# Designing a minibinder for cob(I)alamin adenosyltransferase

The target is cob(I)alamin adenosyltransferase from Chryseobacterium.

Target sequence: MQPENFPYKSLHDYLDIIFKDITPTEIDIIKAKKTYWRNYNTLLKKNQRIKHKEVTIPLTKEQLELLSRKIENNYSVSQYVKSVILQHINNESASLSKKQDLTGIEQQLFLVTDYLESLLYQRRFVDNTQIGKLEQHILYLQQLLETQF

Starting binder: SPERRPRLKQESIALIKKIYELFRRWGRARGRDPELAAELMRRVDETMEELLAANRRVKRQRAIDEAEEAAEAAQ

Predicted starting complex, target first:
């Protein structure tokens, strides 16, 4: 796997290009390998900085000890903290889905209410299939609620 | 408040579930037990009124939240 915009397919390809008309010494080859990997790693780090931003959170010794008591199954502190942050972000995204609430859950709630009113208007003519469809609406509402929380 | 609307929606969904259970029982009782069927439909009607009231609270809270969001955007 090569960083984006890296000009060589492989180390072997690079060495063939550099030494095309030259018989290299062992030292020449070692220097060329070092240059190849230096350029590769530099571009890889550049691409990583575009994709990710690391955050440092200072904790006191006491805070680390309390956190360590919660960690199970030999998780690292960093892995646990990241999982908690992601869990909170996912729950906050569900809470911040007010726009989706306006178009999703609330719309389905009112559509199911309209369906119920139609069943009550029919009363004795309601069949078991229509009652069964109500269960499907309820399951869908439950699914929407669970993705919001 | 963003926490009030989810709570109000859960109340409306609970009422819908209650109506479903009453309707299901009514479907089993009709044609066999006319007194039970009539009582179940009375409970459905009563619970439907509760649902309509709960839905009005959801609509009112949405209007409040939208007004608060508009006021915040104007600052």
């Amino acid at each position: 796997m090569q960083p984006e915009n890296f000009p060589y397919k492989s180390l072997h390809d690079y060495l063939d290009i550099i030494f095309k008309d030259i018989t290299p010494t062992e030292i020449d080859i070692i220097k060329a390998k070092k240059t190849y990997w230096r350029n590769y790693n530099t571009l890889l780090k550049k691409n990583q900085r575009i994709k990710h931003k690391e955050v440092t959170i200072p904790l006191t010794k006491e805070q680390l000890e309390l956190l360590s008591r919660k960690i199970e199954n030999n998780y690292s502190v960093s892995q646990y903290v990241k999982s908690v942050i992601l869990q909170h972000i996912n729950n906050e995204s569900a809470s911040l889905s007010k726009k989706q609430d306006l178009t999703g859950i609330e719309q389905q709630l009112f559509l199911v209410t309209d369906y119920l009113e139609s069943l009550l208007y029919q009363r004795r003519f309601v069949d078991n299939t229509q009652i069964g469809k109500l269960e499907q609406h309820i399951l869908y509402l439950q699914q929407l609620l669970e993705t919001q929380f | 408040s963003p926490e009030r609307r989810p709570r109000l929606k859960q109340e409306s969904i609970a009422l819908i579930k209650k109506i479903y259970e009453l309707f299901r029982r009514w479907g089993r009782a009709r044609g066999r037990d006319p007194e039970l069927a009539a009582e179940l439909m009375r409970r459905v009607d009563e619970t439907m009124e509760e649902l309509l009231a709960a839905n009005r609270r959801v609509k009112r809270q949405r209007a409040i939240d939208e007004a608060e969001e508009a006021a915040e955007a104007a600052q």

All structures and binding outcomes here are computed, not measured.

## I13Y/R62V

Should you expect I13Y/R62V to boost binding over the starting design?

Result: No, expect a steep decline. In the binder's first helix, I13 packs against target L141 and L145, where tyrosine may be too bulky. In its second, R62 forms a salt bridge with target E106, which valine cannot make. The candidate has no reliable pose, and the starting design remains the running best.

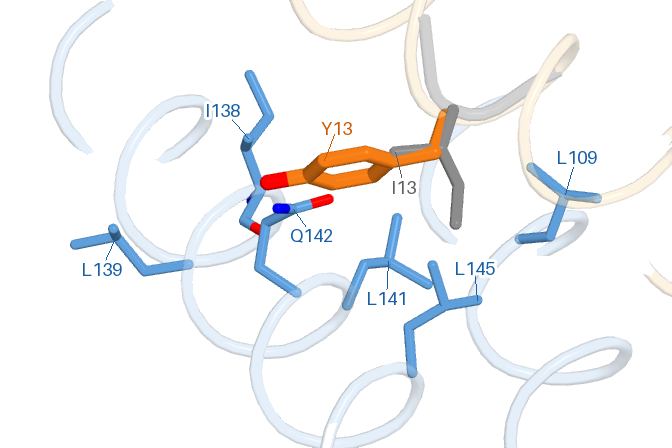
I13Y (old side chain gray, new orange) is overlaid on the earlier pose near target L141 and L145 (blue). The close-ups each come from a single predicted structure, whose polar contacts are dashed; only those that persist from model to model count as bonds in the text.

## S12F/M48T

What is the net effect of S12F/M48T on binding?

Result: A large predicted loss. Binder S12 rests on target L109, while M48 spans target L116, E117 and L120. Phenylalanine may crowd the first site, or threonine may underfill the second, but the placement is too uncertain to tell.

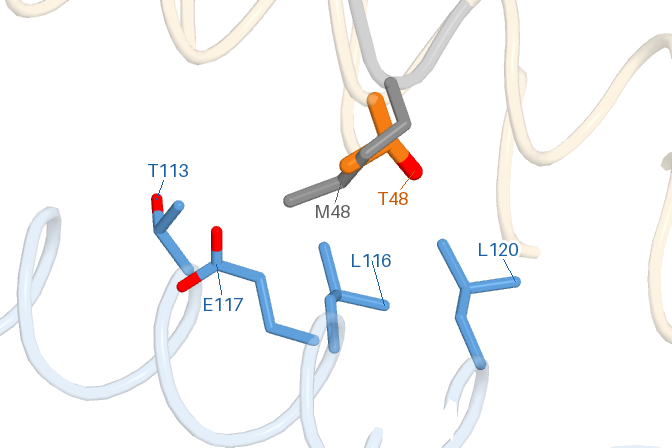
M48T is overlaid on the earlier pose near target L116, E117 and L120.

## Y20I/R62E

True or false: compared with the running best, Y20I/R62E changes binding very little.

Result: False; predicted binding deteriorates sharply, with no dependable pose. Binder Y20 covers target I131, L134 and I138 and hydrogen-bonds to E135. Isoleucine lacks its ring and hydroxyl, while glutamate at binder position 62 would probably repel target E106.

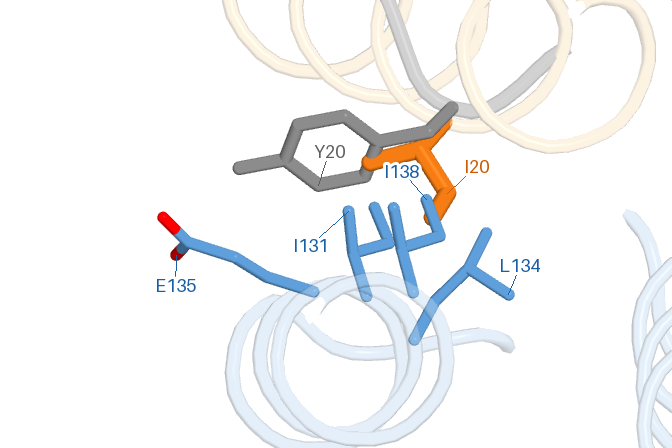
Y20I is overlaid on the earlier pose near target I131, L134, E135 and I138.

## M41L/M48I

Is M41L/M48I likely to strengthen binding?

Result: No, a large drop is predicted. Binder M41 leans on target R123, and M48 on the patch around L120. Both replacements stay hydrophobic, yet no convincing complex emerges, so methionine's reach and flexibility may matter at one or both sites.

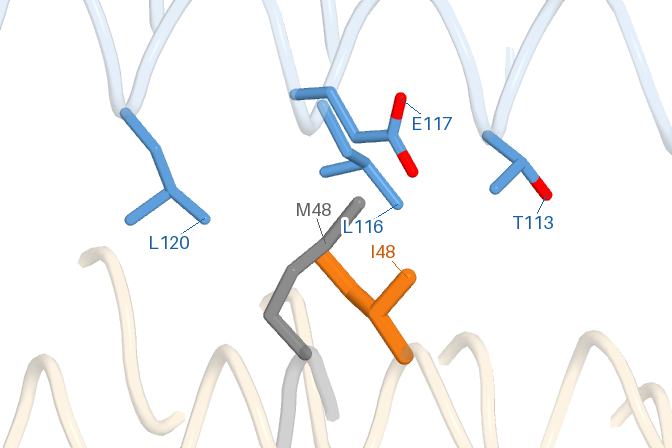
M48I is shown with target T113, L116, E117 and L120.

## I16R/G27N

How does binding fare when the running best takes I16R/G27N?

Result: It is predicted to weaken greatly, leaving the pose unresolved. Binder I16 nestles among target V112, L116 and I138, whereas G27 only grazes target N128. Burying arginine's charge among hydrophobic side chains is the likelier problem.

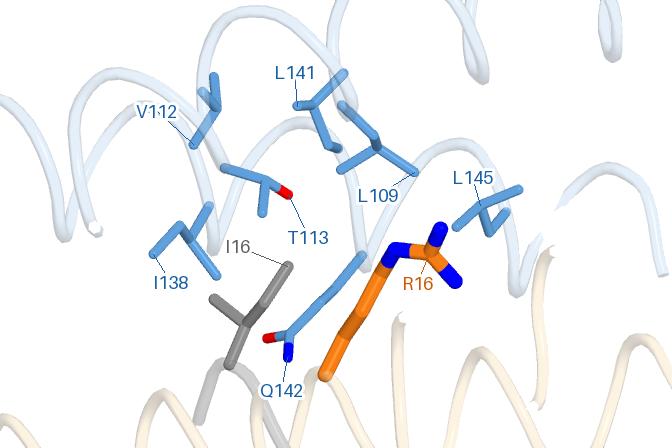
I16R is shown with target V112, I138 and L141.

## L52A/E69S

True or false: L52A/E69S leaves binding much as it is.

Result: True, in the prediction. Binder L52 merely brushes target T113 and E117, and neither A52 nor either residue at position 69 holds a lasting contact. Both sites seem peripheral. Binder W26 also leaves target I131 without evident cost. The running best stays.

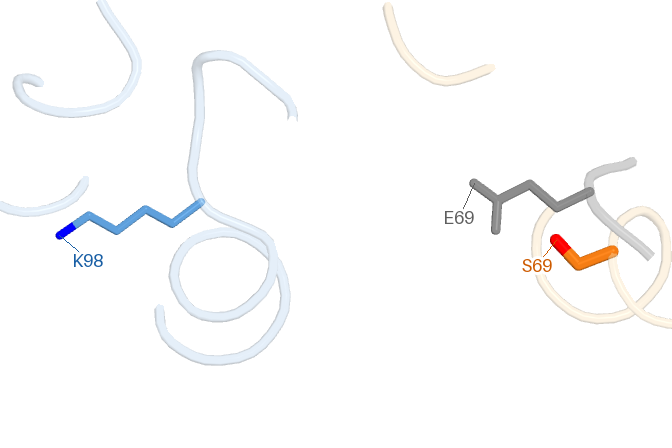
E69S is shown with target K98.

## P2A/R30I

Should you expect tighter binding from P2A/R30I?

Result: No, expect a severe decline, with no reliable pose. Both changes lie in binder loops. P2 hardly meets target K98, but R30 hydrogen-bonds to the backbone of target R124 and V126. Isoleucine's side chain cannot donate such bonds, which may explain the loss.

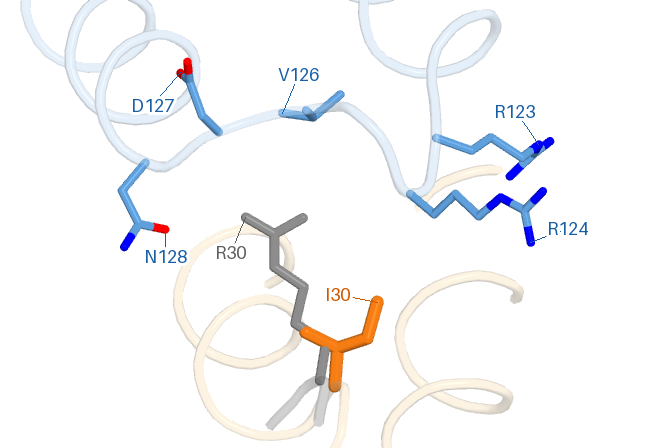
R30I is overlaid on the earlier pose near target R124 and V126.

## G27A/R30H

What does G27A/R30H do to binding overall?

Result: It brings a large predicted loss and an uncertain placement. Alanine adds only a methyl group near target N128. Histidine is shorter than arginine and mostly uncharged, so it may fail to hold the target backbone at R124 and V126.

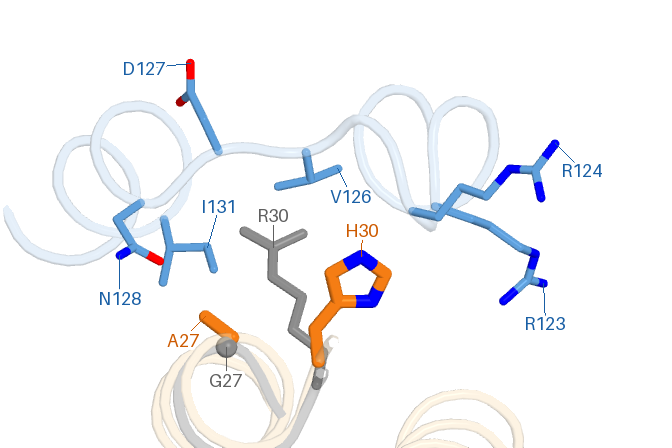
G27A and R30H are overlaid on the earlier pose near target R124, V126 and N128.

## K9M/R30K

True or false: K9M/R30K makes little difference to binding.

Result: False; predicted binding improves greatly. In the binder's first helix, M9 keeps lysine's contacts with target I105 and E106 and adds L102, which binder P6 now also touches. K30 retains the hydrogen bond to target V126 but not R124. Better hydrophobic packing plausibly drives the gain, though neither change is tested alone. This candidate becomes the running best.

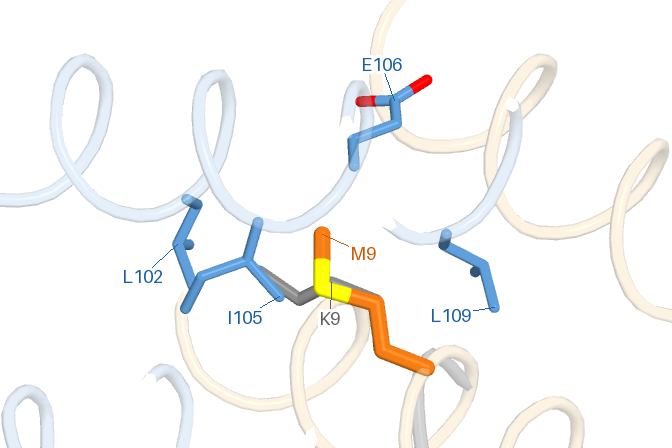
K9M, with the old binder overlaid on the new pose, is shown beside target L102, I105 and E106.

## R24K/L51P

Is a boost in binding likely from R24K/L51P?

Result: No, expect a decline. Binder R24 packs against target H12 and I131, whereas lysine only skims I131. L51 has little target contact, but proline probably distorts the second helix. Consistent with that, binder N55 trades its hydrogen bond to target T113 for one to the F110 backbone, and M48 loses target E117.

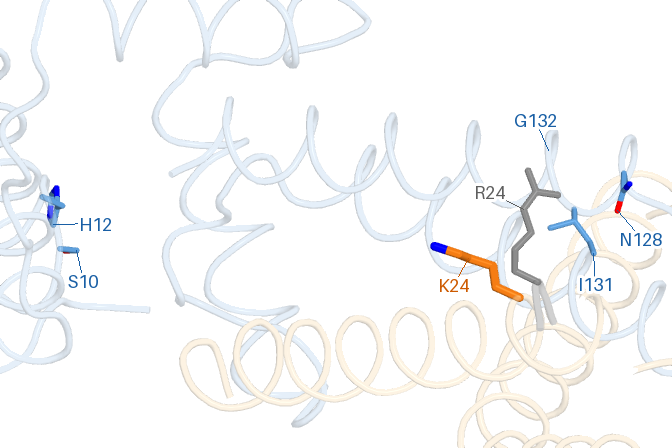
R24K is shown with target H12 and I131.

## E3Q/E69A

What is the net effect on binding of E3Q/E69A?

Result: Essentially none is predicted. In the running best, binder E3 touches target N74 and E69 forms a salt bridge with target K99. Both interactions vanish, as does the bridge from binder R5 to target E106. Such polar contacts at the rim may offer little advantage over contact with water. Neither change is kept.

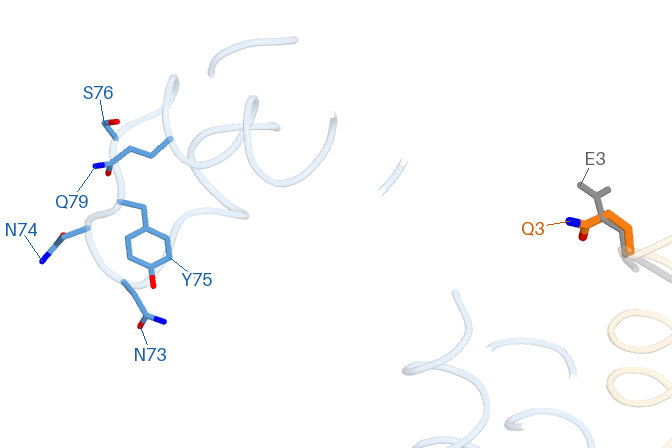
E3Q is shown with target N73, N74 and Y75.

## F23L/G27L

True or false: binding is largely unaffected by F23L/G27L.

Result: False; predicted binding improves. Binder L23 gives up phenylalanine's contacts with target L116, L119 and L120, keeping I131. One helical turn along, L27 packs against target D127, N128 and I131, where glycine offered almost nothing, and K30 gains a hydrogen bond to the target's R124 backbone. The smaller residue may make room for the larger. Both changes join the running best.

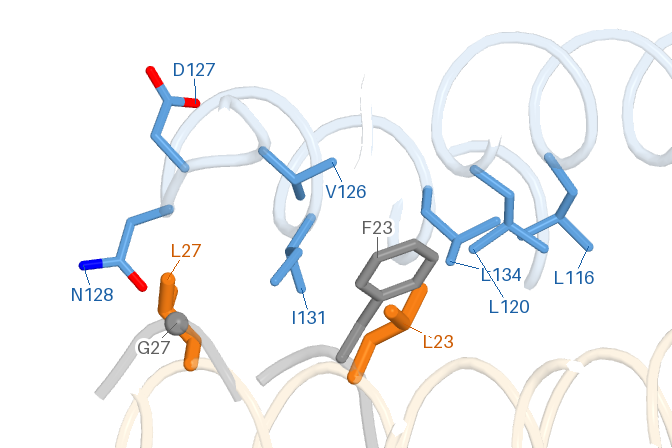
F23L and G27L are shown with target L116, L120, D127, N128 and I131.

## K17L/L27R

Should you expect K17L/L27R to improve binding?

Result: No, a decline is predicted. At binder position 17, leucine keeps target I138 but loses Q142. At 27, arginine keeps target N128 and I131 but loses D127, despite their opposite charges. Either loss could contribute.

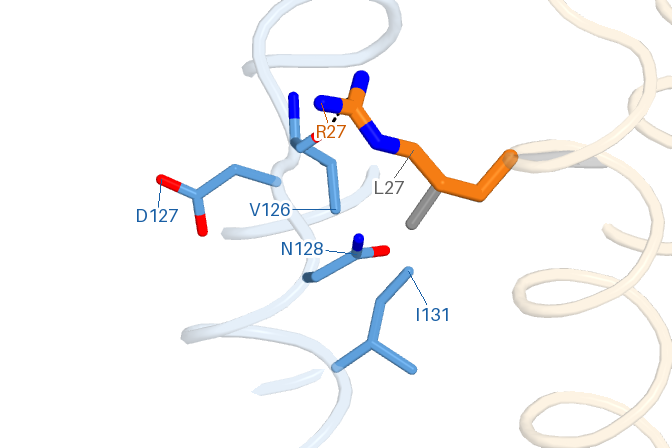
L27R is shown with target D127, N128 and I131.

## K17W/W26E

Where does K17W/W26E leave binding?

Result: Far weaker in the prediction, without a trustworthy pose. Binder W26 lies against target R123, R124 and V126. Glutamate complements the arginines' charge but cannot supply a broad ring. Tryptophan at binder position 17 may also crowd target I138 and Q142.

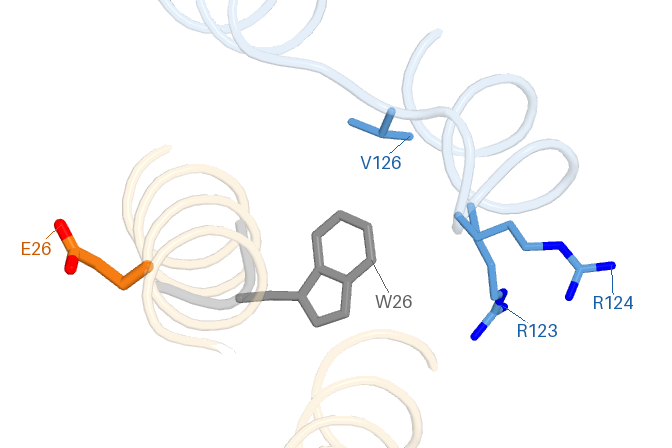
W26E is overlaid on the earlier pose near target R123, R124 and V126.

## I13L/R62F

True or false: I13L/R62F has little effect on binding.

Result: False; binding is predicted to improve. Binder L13 keeps target L141 and L145 and adds Q142. F62 gives up the salt bridge but packs against target L102 as well as E106. Binder M9 shifts from target L102 to L109 and L145, and P6 reaches target Q148. Closer hydrophobic fit seems to outweigh the lost charge pairing, and both changes enter the running best.

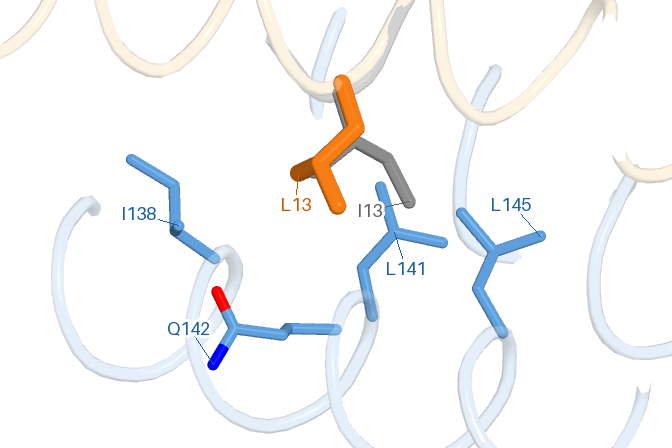
I13L, with the old binder overlaid on the new pose, is shown beside target L141, Q142 and L145.

## E3I/L13G

Is E3I/L13G likely to boost binding?

Result: No, expect a large decline. Binder position 3 has little target contact either way. G13 abandons leucine's packing against target L141, Q142 and L145, and binder M9 loses target L109 and L145. Glycine probably leaves a cavity and loosens the helix.

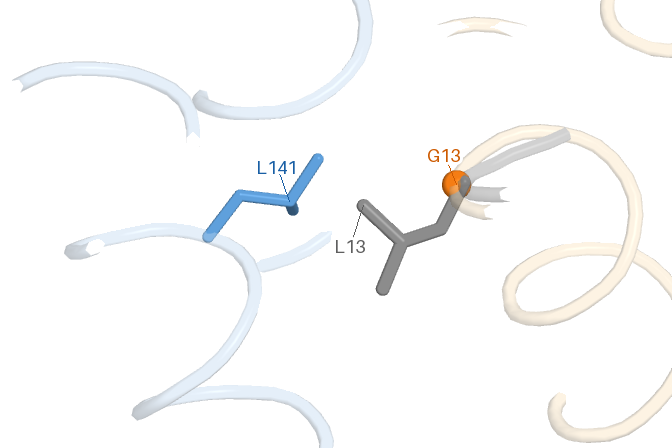
L13G, with the old binder overlaid on the new pose, is shown beside target L141.

## R5Y/F62M

What is the net effect of R5Y/F62M on binding?

Result: A predicted loss. Binder Y5 presses on target L102 more than arginine does, but M62 loses L102 and keeps only E106. Binder P6 also loses target L102 and Q148, and L27 loses target I131. Tyrosine apparently cannot compensate, and the running best stays.

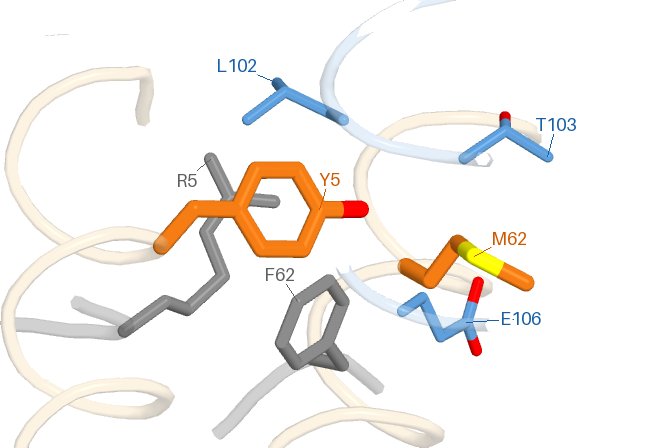
R5Y and F62M are shown with target L102, T103 and E106.

## What this target wants

The best design carries K9M/I13L/F23L/G27L/R30K/R62F. It is predicted to bind far better than the start, with a confidently modelled interface.

Final binder: SPERRPRLMQESLALIKKIYELLRRWLRAKGRDPELAAELMRRVDETMEELLAANRRVKRQFAIDEAEEAAEAAQ

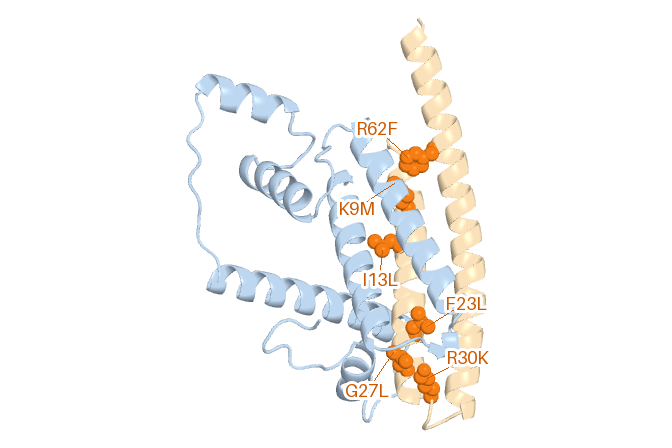
The final complex shows the target in pale blue, the binder in pale orange and the changed side chains as orange spheres.

The predictions favor well-fitted hydrophobic side chains along the binder's first helix: M9 against target I105, L109 and L145, L13 against L141 and L145, and I16 against V112, L116 and I138. Further along, the binder's aromatic Y20 and W26, together with L27, cover the target from V126 to I138. On the second helix, they favor flexible M48 against target L116 and L120, and aromatic F62 against L102.

Polar support comes from binder K17, E21, D45 and N55, which pair with target Q142, K33, R123 and T113 respectively. Binder position 30 appears to suit a long, positive side chain, although its backbone hydrogen bonds are not evident in the final model. Positions 3, 52 and 69 seem tolerant.

The predictions argue against glycine or tyrosine at binder position 13, charge at 16, losing the rings at 20 or 26, threonine or isoleucine at 48, and proline within the second helix. Because every change comes paired with another, these individual preferences remain inferences.